# Reading a minibinder interface on an HxlR-type helix-turn-helix protein

The binder covered an arginine-rich surface formed by helices, strands and loops of an HTH hxlR-type domain-containing protein from Actinomycetes. All structures and outcomes described here were computed, and no affinity was measured.

Target sequence: MRERIEEMADFCDVEVALAVLGGKWKLLIVKYLDTGPHRFGELKRAMPGITQRMLTRQLRELSDDGLVLRTAYAEAPPRTEYRLTPAGESLKSLICDFDRWGAWYRGHLRSLASEETPEPESAPAPPATSDRPRTAG

Starting binder, an 89-residue minibinder: SLEGLTPAQIAEVSIAEGMRRVAASDADPYEVVGDYQDRLIVRLTRLAKRKKGGPDAELTNEEENDVYSLLPIIIWEVFDRVDALQAQQ

In silico complex, binder last:
Amino acid sequence: MRERIEEMADFCDVEVALAVLGGKWKLLIVKYLDTGPHRFGELKRAMPGITQRMLTRQLRELSDDGLVLRTAYAEAPPRTEYRLTPAGESLKSLICDFDRWGAWYRGHLRSLASEETPEPESAPAPPATSDRPRTAG
Amino acid sequence: SLEGLTPAQIAEVSIAEGMRRVAASDADPYEVVGDYQDRLIVRLTRLAKRKKGGPDAELTNEEENDVYSLLPIIIWEVFDRVDALQAQQ
Repeated sequence: MRERIEEMADFCDVEVALAVLGGKWKLLIVKYLDTGPHRFGELKRAMPGITQRMLTRQLRELSDDGLVLRTAYAEAPPRTEYRLTPAGESLKSLICDFDRWGAWYRGHLRSLASEETPEPESAPAPPATSDRPRTAG
Repeated sequence: SLEGLTPAQIAEVSIAEGMRRVAASDADPYEVVGDYQDRLIVRLTRLAKRKKGGPDAELTNEEENDVYSLLPIIIWEVFDRVDALQAQQ
């Protein structure tokens, strides 16, 4: 954790977010874990393109950054679950904003591909962030 | 062989094997552990299939989850030990 803070000492805030959440899989993992604890195999099946090596790496990075908690239960066979920490749960609104923008963008691409009929450009601009205004910056 | 071992014994032997692979290689230890993880899941899956009826047995999602439950215990511990070695050098 402290070495991680030192690595990001010169980052702007967006760079911090990218360093922690960037890549193909981390926000998807957080999205699935937002619905409740998951076992490793459940996460892997939810994301068919991820390899088990990559999933292990992503989960360890999220855990090292304090966003995911791994719990091992003493059972036979042993049971391991992953869940969000309170810090990880704070990402829910960001995930919602990503979903909203993704849905809008998919519709935008379909409109362009079907010969951007001059629909009233009252079609909304890209959706704003989740009602939390960005402060100056 | 992992035949006849309890899950705790499988974990113990497999952690020791992961550490031996790291010690025996001059490659990046995190890549060594990743390669070991790939081999380990094959071994554990094969073991589960043999217990169920042989190499052609199909595992349910729940049975597969049980196999994958051991993997994080073993591999996470190996990564933790590698991290500890790196921090002390």

Helix 2 of the binder faced the target's Q52, R53 and T56. Helix 3 ran from the target's R39 and R45, past the loop containing P77 and P78, to R60, where binder W76 nestled among target L59, R60, S63, R70 and Y82. Each trial mutated the best design so far, called the parent sequence, and was judged against it.

## Trial 1. D38N

D38N was predicted to reduce binding. In helix 2, D38 had formed a hydrogen bond with target Q52 and a salt bridge with target R53. Asparagine only grazed them, and the backbone hydrogen bond from binder G34 to R53 also disappeared. Since the two side chains are similar in size, the lost negative charge was the likely cause.

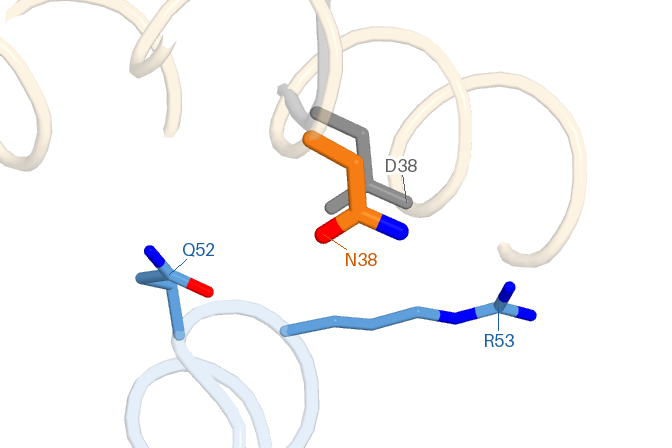
D38N beside target Q52 and R53, with the old side chain in gray, the new one in orange and target residues in blue. Throughout, dashed lines are the polar contacts of just the one model drawn; the text goes by what most predictions agree on, which may be fewer bonds.

## Trial 2. D66F

D66F underperformed the parent sequence in the prediction. The helix 3 aspartate had paired with target R39 and rested against target P77, whereas phenylalanine found no stable partner. Binder Y68 gained contact with target Q52, but helix 2 lost some of its hold on Q52 and R53. A ring appeared to be a poor substitute for a carboxylate here.

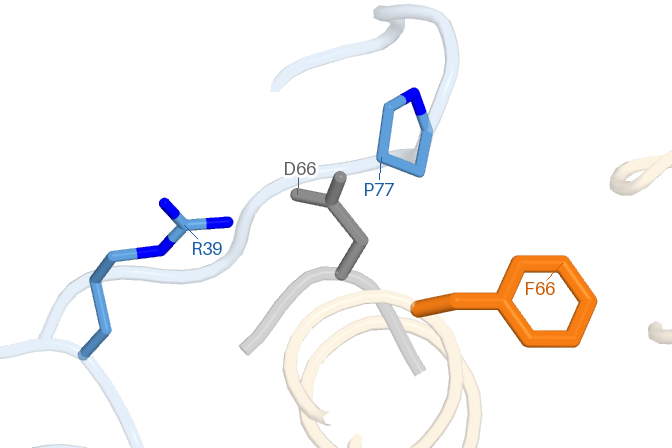
D66F with target R39 and P77.

## Trial 3. E64D

E64D brought essentially no change in predicted binding. Both acids formed a salt bridge from helix 3 to target R45, suggesting that the flexible arginine could accommodate a shorter partner. The parent sequence kept its glutamate.

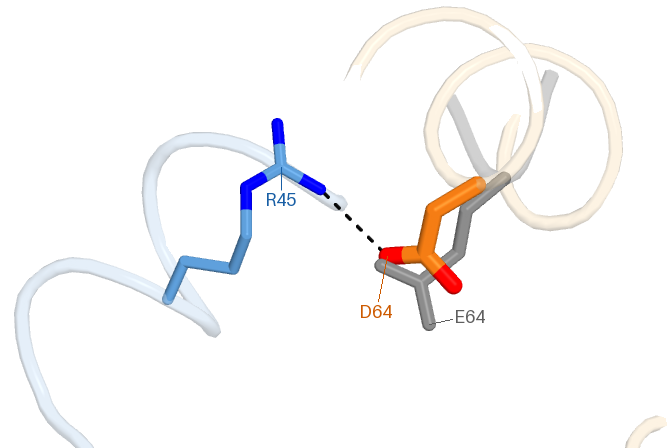
E64D with target R45.

## Trial 4. D66Y/Y68I/F79L

The computed outcome of D66Y/Y68I/F79L was negative for binding. Within helix 3, I68 still lay against target F40 and G41, and L79 against target R60. Y66 touched target P77 but gave up the R39 salt bridge, and binder G34, D38 and S69 each lost hydrogen bonding. The resemblance to D66F cast suspicion on position 66, although this trial could not separate the mutations.

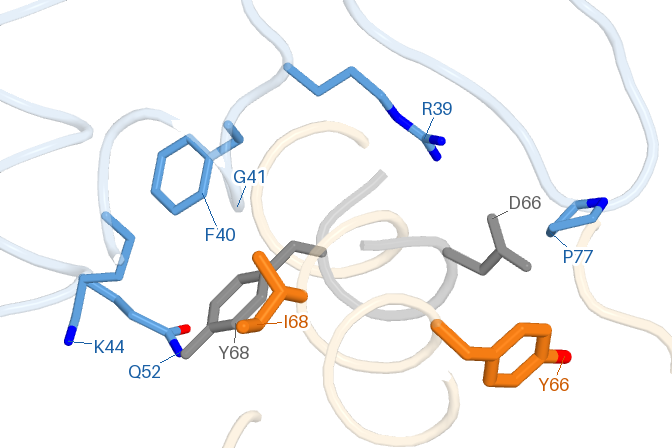
Y68I and D66Y with target R39, F40, G41, K44, Q52 and P77.

## Trial 5. G34Y/N65W/W76Y

Next to the parent sequence, G34Y/N65W/W76Y was predicted to bind far worse. Originally, G34 had hydrogen-bonded to target R53 through its backbone, N65 had engaged target R39 and R45, and W76 had covered the patch around target R60. The variant could not be placed reliably on the target, so its contacts offered no explanation and no single mutation could be blamed.

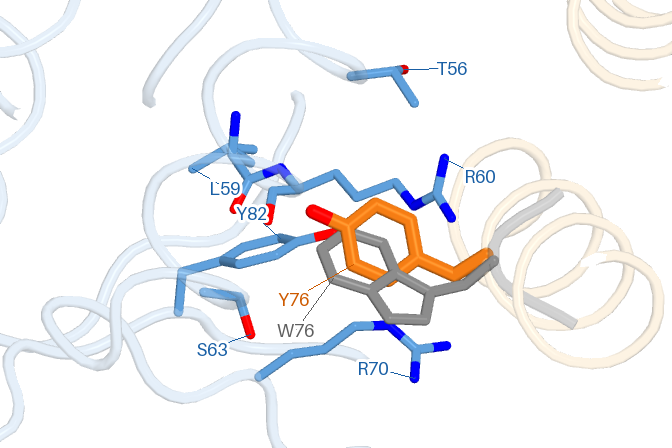
W76Y with target T56, L59, R60, S63, R70 and Y82.

## Trial 6. E62W/D66W/Y68Q

The modelled interaction of E62W/D66W/Y68Q was much weaker than that of the parent sequence. Tryptophans replaced the helix 3 acids that had paired with target R39, and glutamine replaced the ring lying on target F40 and G41. Lost charge pairing and added bulk were plausible causes, but the binding geometry was again too uncertain to interpret.

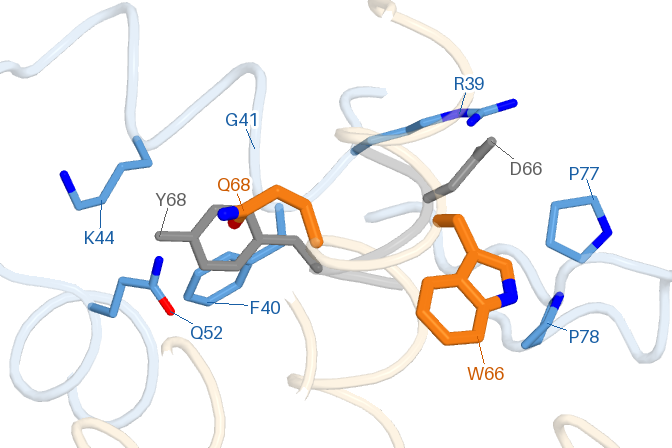
Y68Q and D66W with target R39, F40, G41, K44, Q52, P77 and P78.

## Trial 7. D38G

D38G lowered predicted binding. Glycine had no side chain with which to reach target Q52 or R53, and nearby binder D35 lost its own salt bridge to R53. Glycine can also destabilize a helix, but the missing carboxylate was the explanation that fitted both this mutation and D38N.

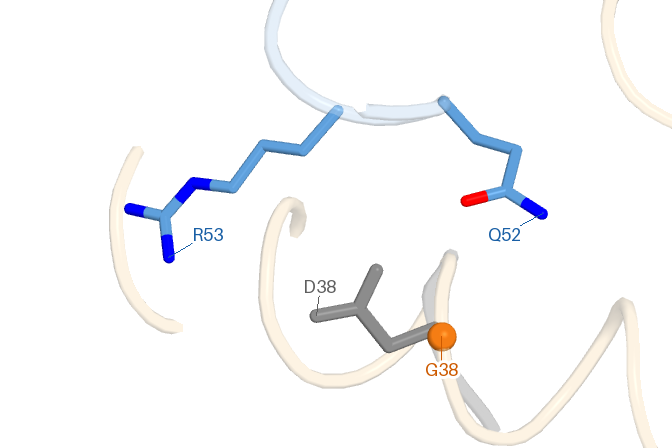
D38G with target Q52 and R53.

## Trial 8. S69D

S69D was predicted to outperform the parent sequence. In helix 3, serine had hydrogen-bonded to target R39 and the backbone of target P78. Aspartate instead formed a salt bridge with R39, lay against the target strand at R79 and T80, and hydrogen-bonded to the T80 backbone. The gain probably came from one short side chain satisfying both a positive charge and a backbone donor. This variant became the parent sequence.

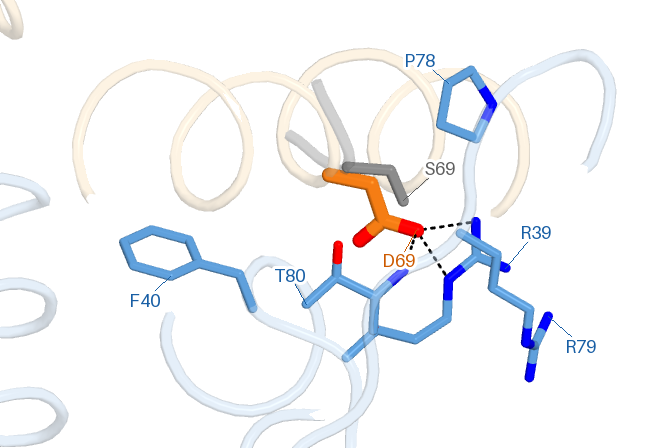
S69D with target R39, F40, P78, R79 and T80.

## Trial 9. D35S/E62K/E64F

D35S/E62K/E64F was a large predicted regression. Position 35 only brushed target R53 with either side chain. K62 and F64, however, lost the salt bridges to target R39 and R45 and found no lasting replacements. Binder N61, D66 and D69 also lost packing, while F79 gained contact with target T56. Removing acids and placing a lysine near R39 probably spoiled the charge match, though the individual costs remained unknown.

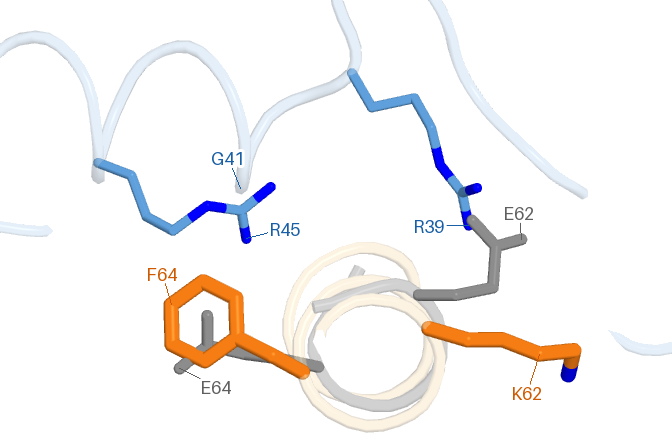
E64F and E62K with target R39, G41 and R45.

## Trial 10. K51E

The computed effect of K51E on binding was flat. Neither side chain at this helix 2 position made steady contact with the target, so extra negative charge seemed to offer little without a partner in reach. The mutation was not kept from this trial.

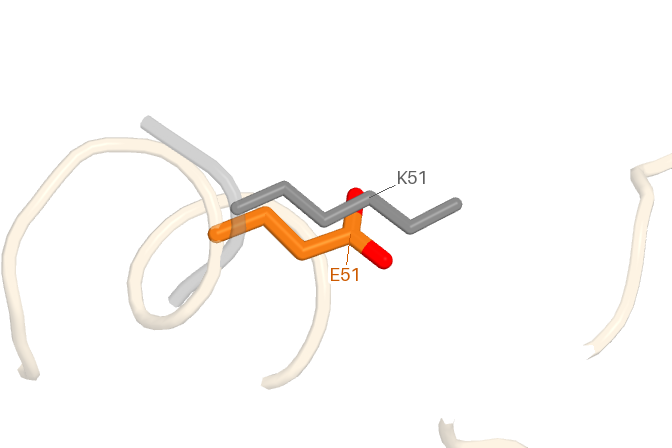
K51E, with no target residue close enough to be drawn.

## Trial 11. G34Y/N61M/F79V

G34Y/N61M/F79V was predicted to bind about as well as the parent sequence, which remained in place. Y34 exchanged a backbone hydrogen bond to target R53 for packing against R53, T56 and R57. M61 and V79 preserved the contacts with target R45 and R60, respectively. Binder E31 gained a salt bridge to R57, while L71 slipped off target Q52. Tyrosine could therefore fit at position 34, at least in this background, making it a less likely culprit in trial 5.

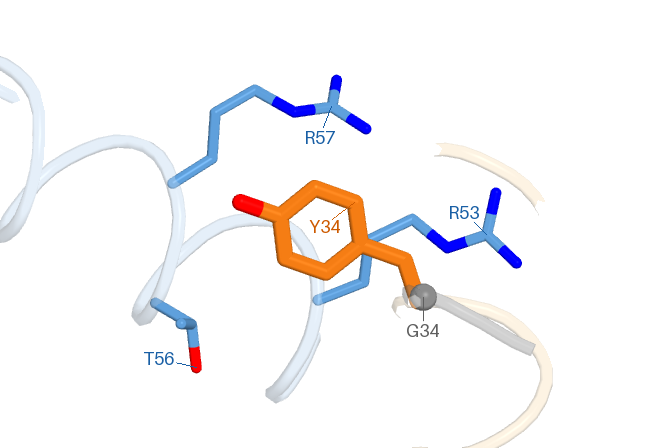
G34Y with target R53, T56 and R57.

## Trial 12. K51E/P72Q/A84E

The modelled interaction of K51E/P72Q/A84E was much stronger than that of the parent sequence. Positions 51 and 84 had no steady target contact before or after. P72 had rested on target T80, whereas Q72 lay against target F40 and hydrogen-bonded to target T56 and Y82. Elsewhere, binder Q37 gained hydrogen bonding to target Q52, while G34 and L71 lost their holds on R53 and Q52.

Glutamine offers a polar amide and suits a helix better than proline, so P72Q was the likeliest contributor. K51E alone had been neutral, but P72Q was never separated from A84E. All three mutations passed into the new parent sequence.

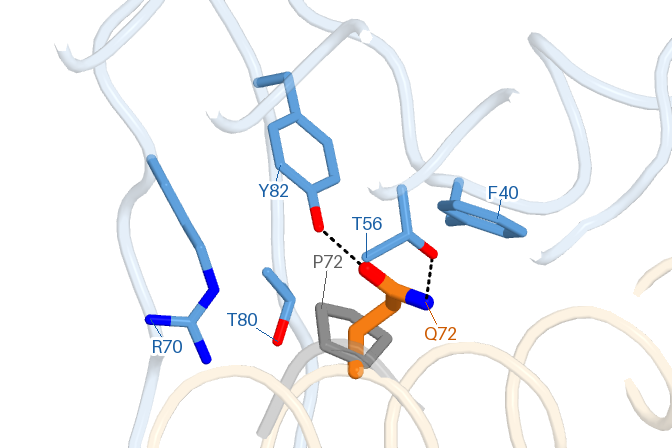
P72Q with target F40, T56, R70, T80 and Y82.

## Trial 13. Q37G

Q37G did little to predicted binding and was not adopted. The helix 2 glutamine had packed against and hydrogen-bonded to target Q52 and T56, while glycine merely skimmed Q52. Binder I41 also lost contact with Q52. New contacts from binder L71 to Q52 and from the E31 backbone to target R53 may have compensated. A well-connected side chain thus proved dispensable in the model.

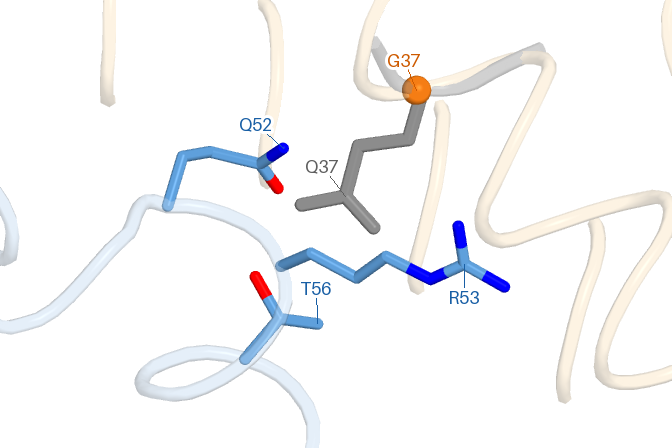
Q37G with target Q52, R53 and T56.

## Trial 14. N61D/D69F/L71V

N61D/D69F/L71V fell short of the parent sequence in predicted binding. D61 added a salt bridge to target R45, and position 71 remained marginal to target Q52. F69 lay on target P78, R79 and T80 but lost the R39 salt bridge and the T80 backbone hydrogen bond. Binder D66 also let go of R39 and P77, and binder P7 of P78. The losses around R39 probably outweighed the new charge pair.

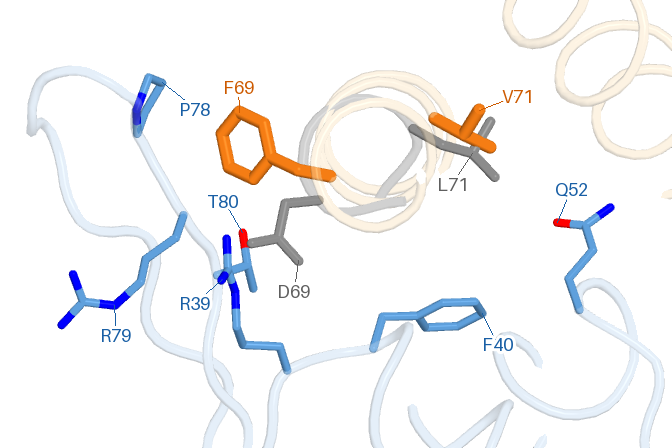
D69F and L71V with target R39, F40, Q52, P78, R79 and T80.

## Trial 15. D38M/D69Q/F79L

D38M/D69Q/F79L was a predicted step down from the parent sequence. M38 touched target R53 without the former salt bridge or the hydrogen bond to Q52. Q69 hydrogen-bonded to target P78 and T80 but no longer paired with R39, while L79 stayed on target R60. Binder P7, Q37 and N65 lost some packing, although Q37 gained a backbone hydrogen bond. Neutral contacts apparently could not replace the aspartates, but the cost could not be divided among the mutations.

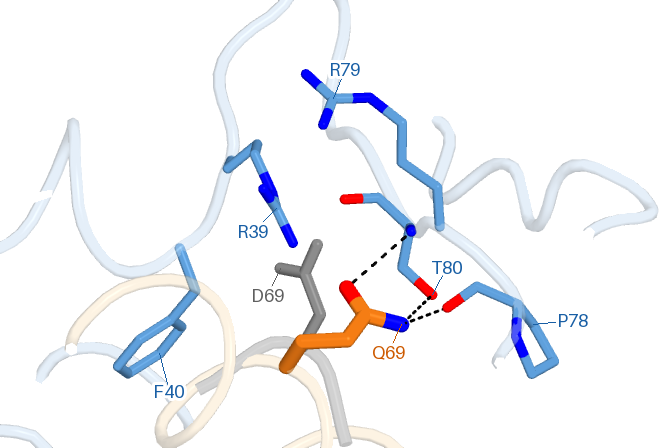
D69Q with target R39, F40, P78, R79 and T80.

## Trial 16. E62Q/Y68E/F79M

The computed outcome of E62Q/Y68E/F79M was roughly neutral, and the parent sequence stood. Q62 held target R39 through a hydrogen bond instead of a salt bridge. E68 kept packing against target F40, G41 and Q52, lost K44 and added a hydrogen bond to Q52. M79 remained on target R60. Binder Q72 gained packing on target T56 as Q37 lost contacts with Q52 and T56. In this combination, neither the charge at 62 nor the rings at 68 and 79 appeared essential.

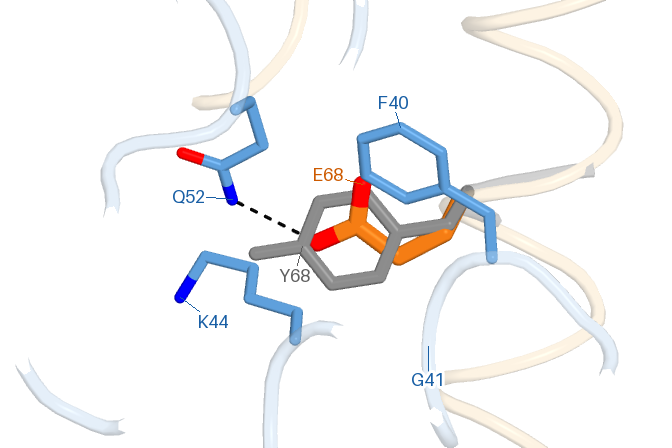
Y68E with target F40, G41, K44 and Q52.

## What the predictions favored

The best design came from trial 12 and carried K51E/S69D/P72Q/A84E. It was predicted to bind far better than the starting design, with a confidently modelled interface.

Final binder: SLEGLTPAQIAEVSIAEGMRRVAASDADPYEVVGDYQDRLIVRLTRLAKREKGGPDAELTNEEENDVYDLLQIIIWEVFDRVDELQAQQ

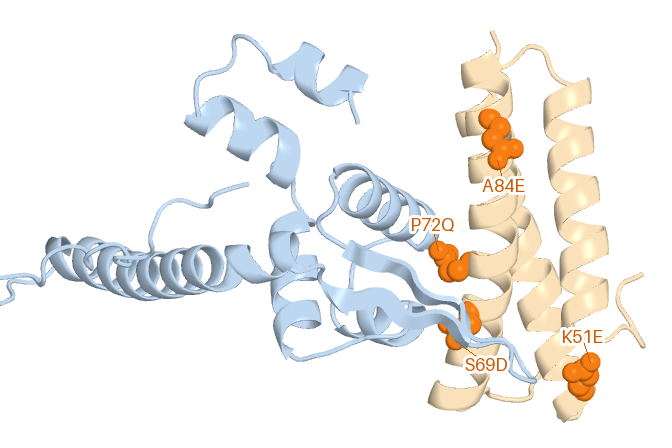
The final complex, with the target in pale blue, the binder in pale orange and the side chains that differ from the start as orange spheres.

Above all, the predictions favored acids placed within reach of the target's arginines. Single mutations supported aspartate at binder position 38, facing target Q52 and R53, and at positions 66 and 69, facing R39. Position 64 accepted either acid opposite R45. Glutamine at 72, reaching target T56 and Y82, was the probable source of the largest gain.

Binder W76, D80 and D83 held the region around target R60 in the final model, although none was tested alone. Position 37 tolerated glycine, and positions 34, 61, 68 and 79 accepted other side chains in some combinations, as did position 62 with glutamine.

The predictions argued against neutral residues at 38, aromatic rings at 66 and, less directly, losing the aspartate at 69 or stripping several acids from the face opposite R39 and R45. They favored keeping those charge pairs and adding polar side chains where the target offered a specific partner.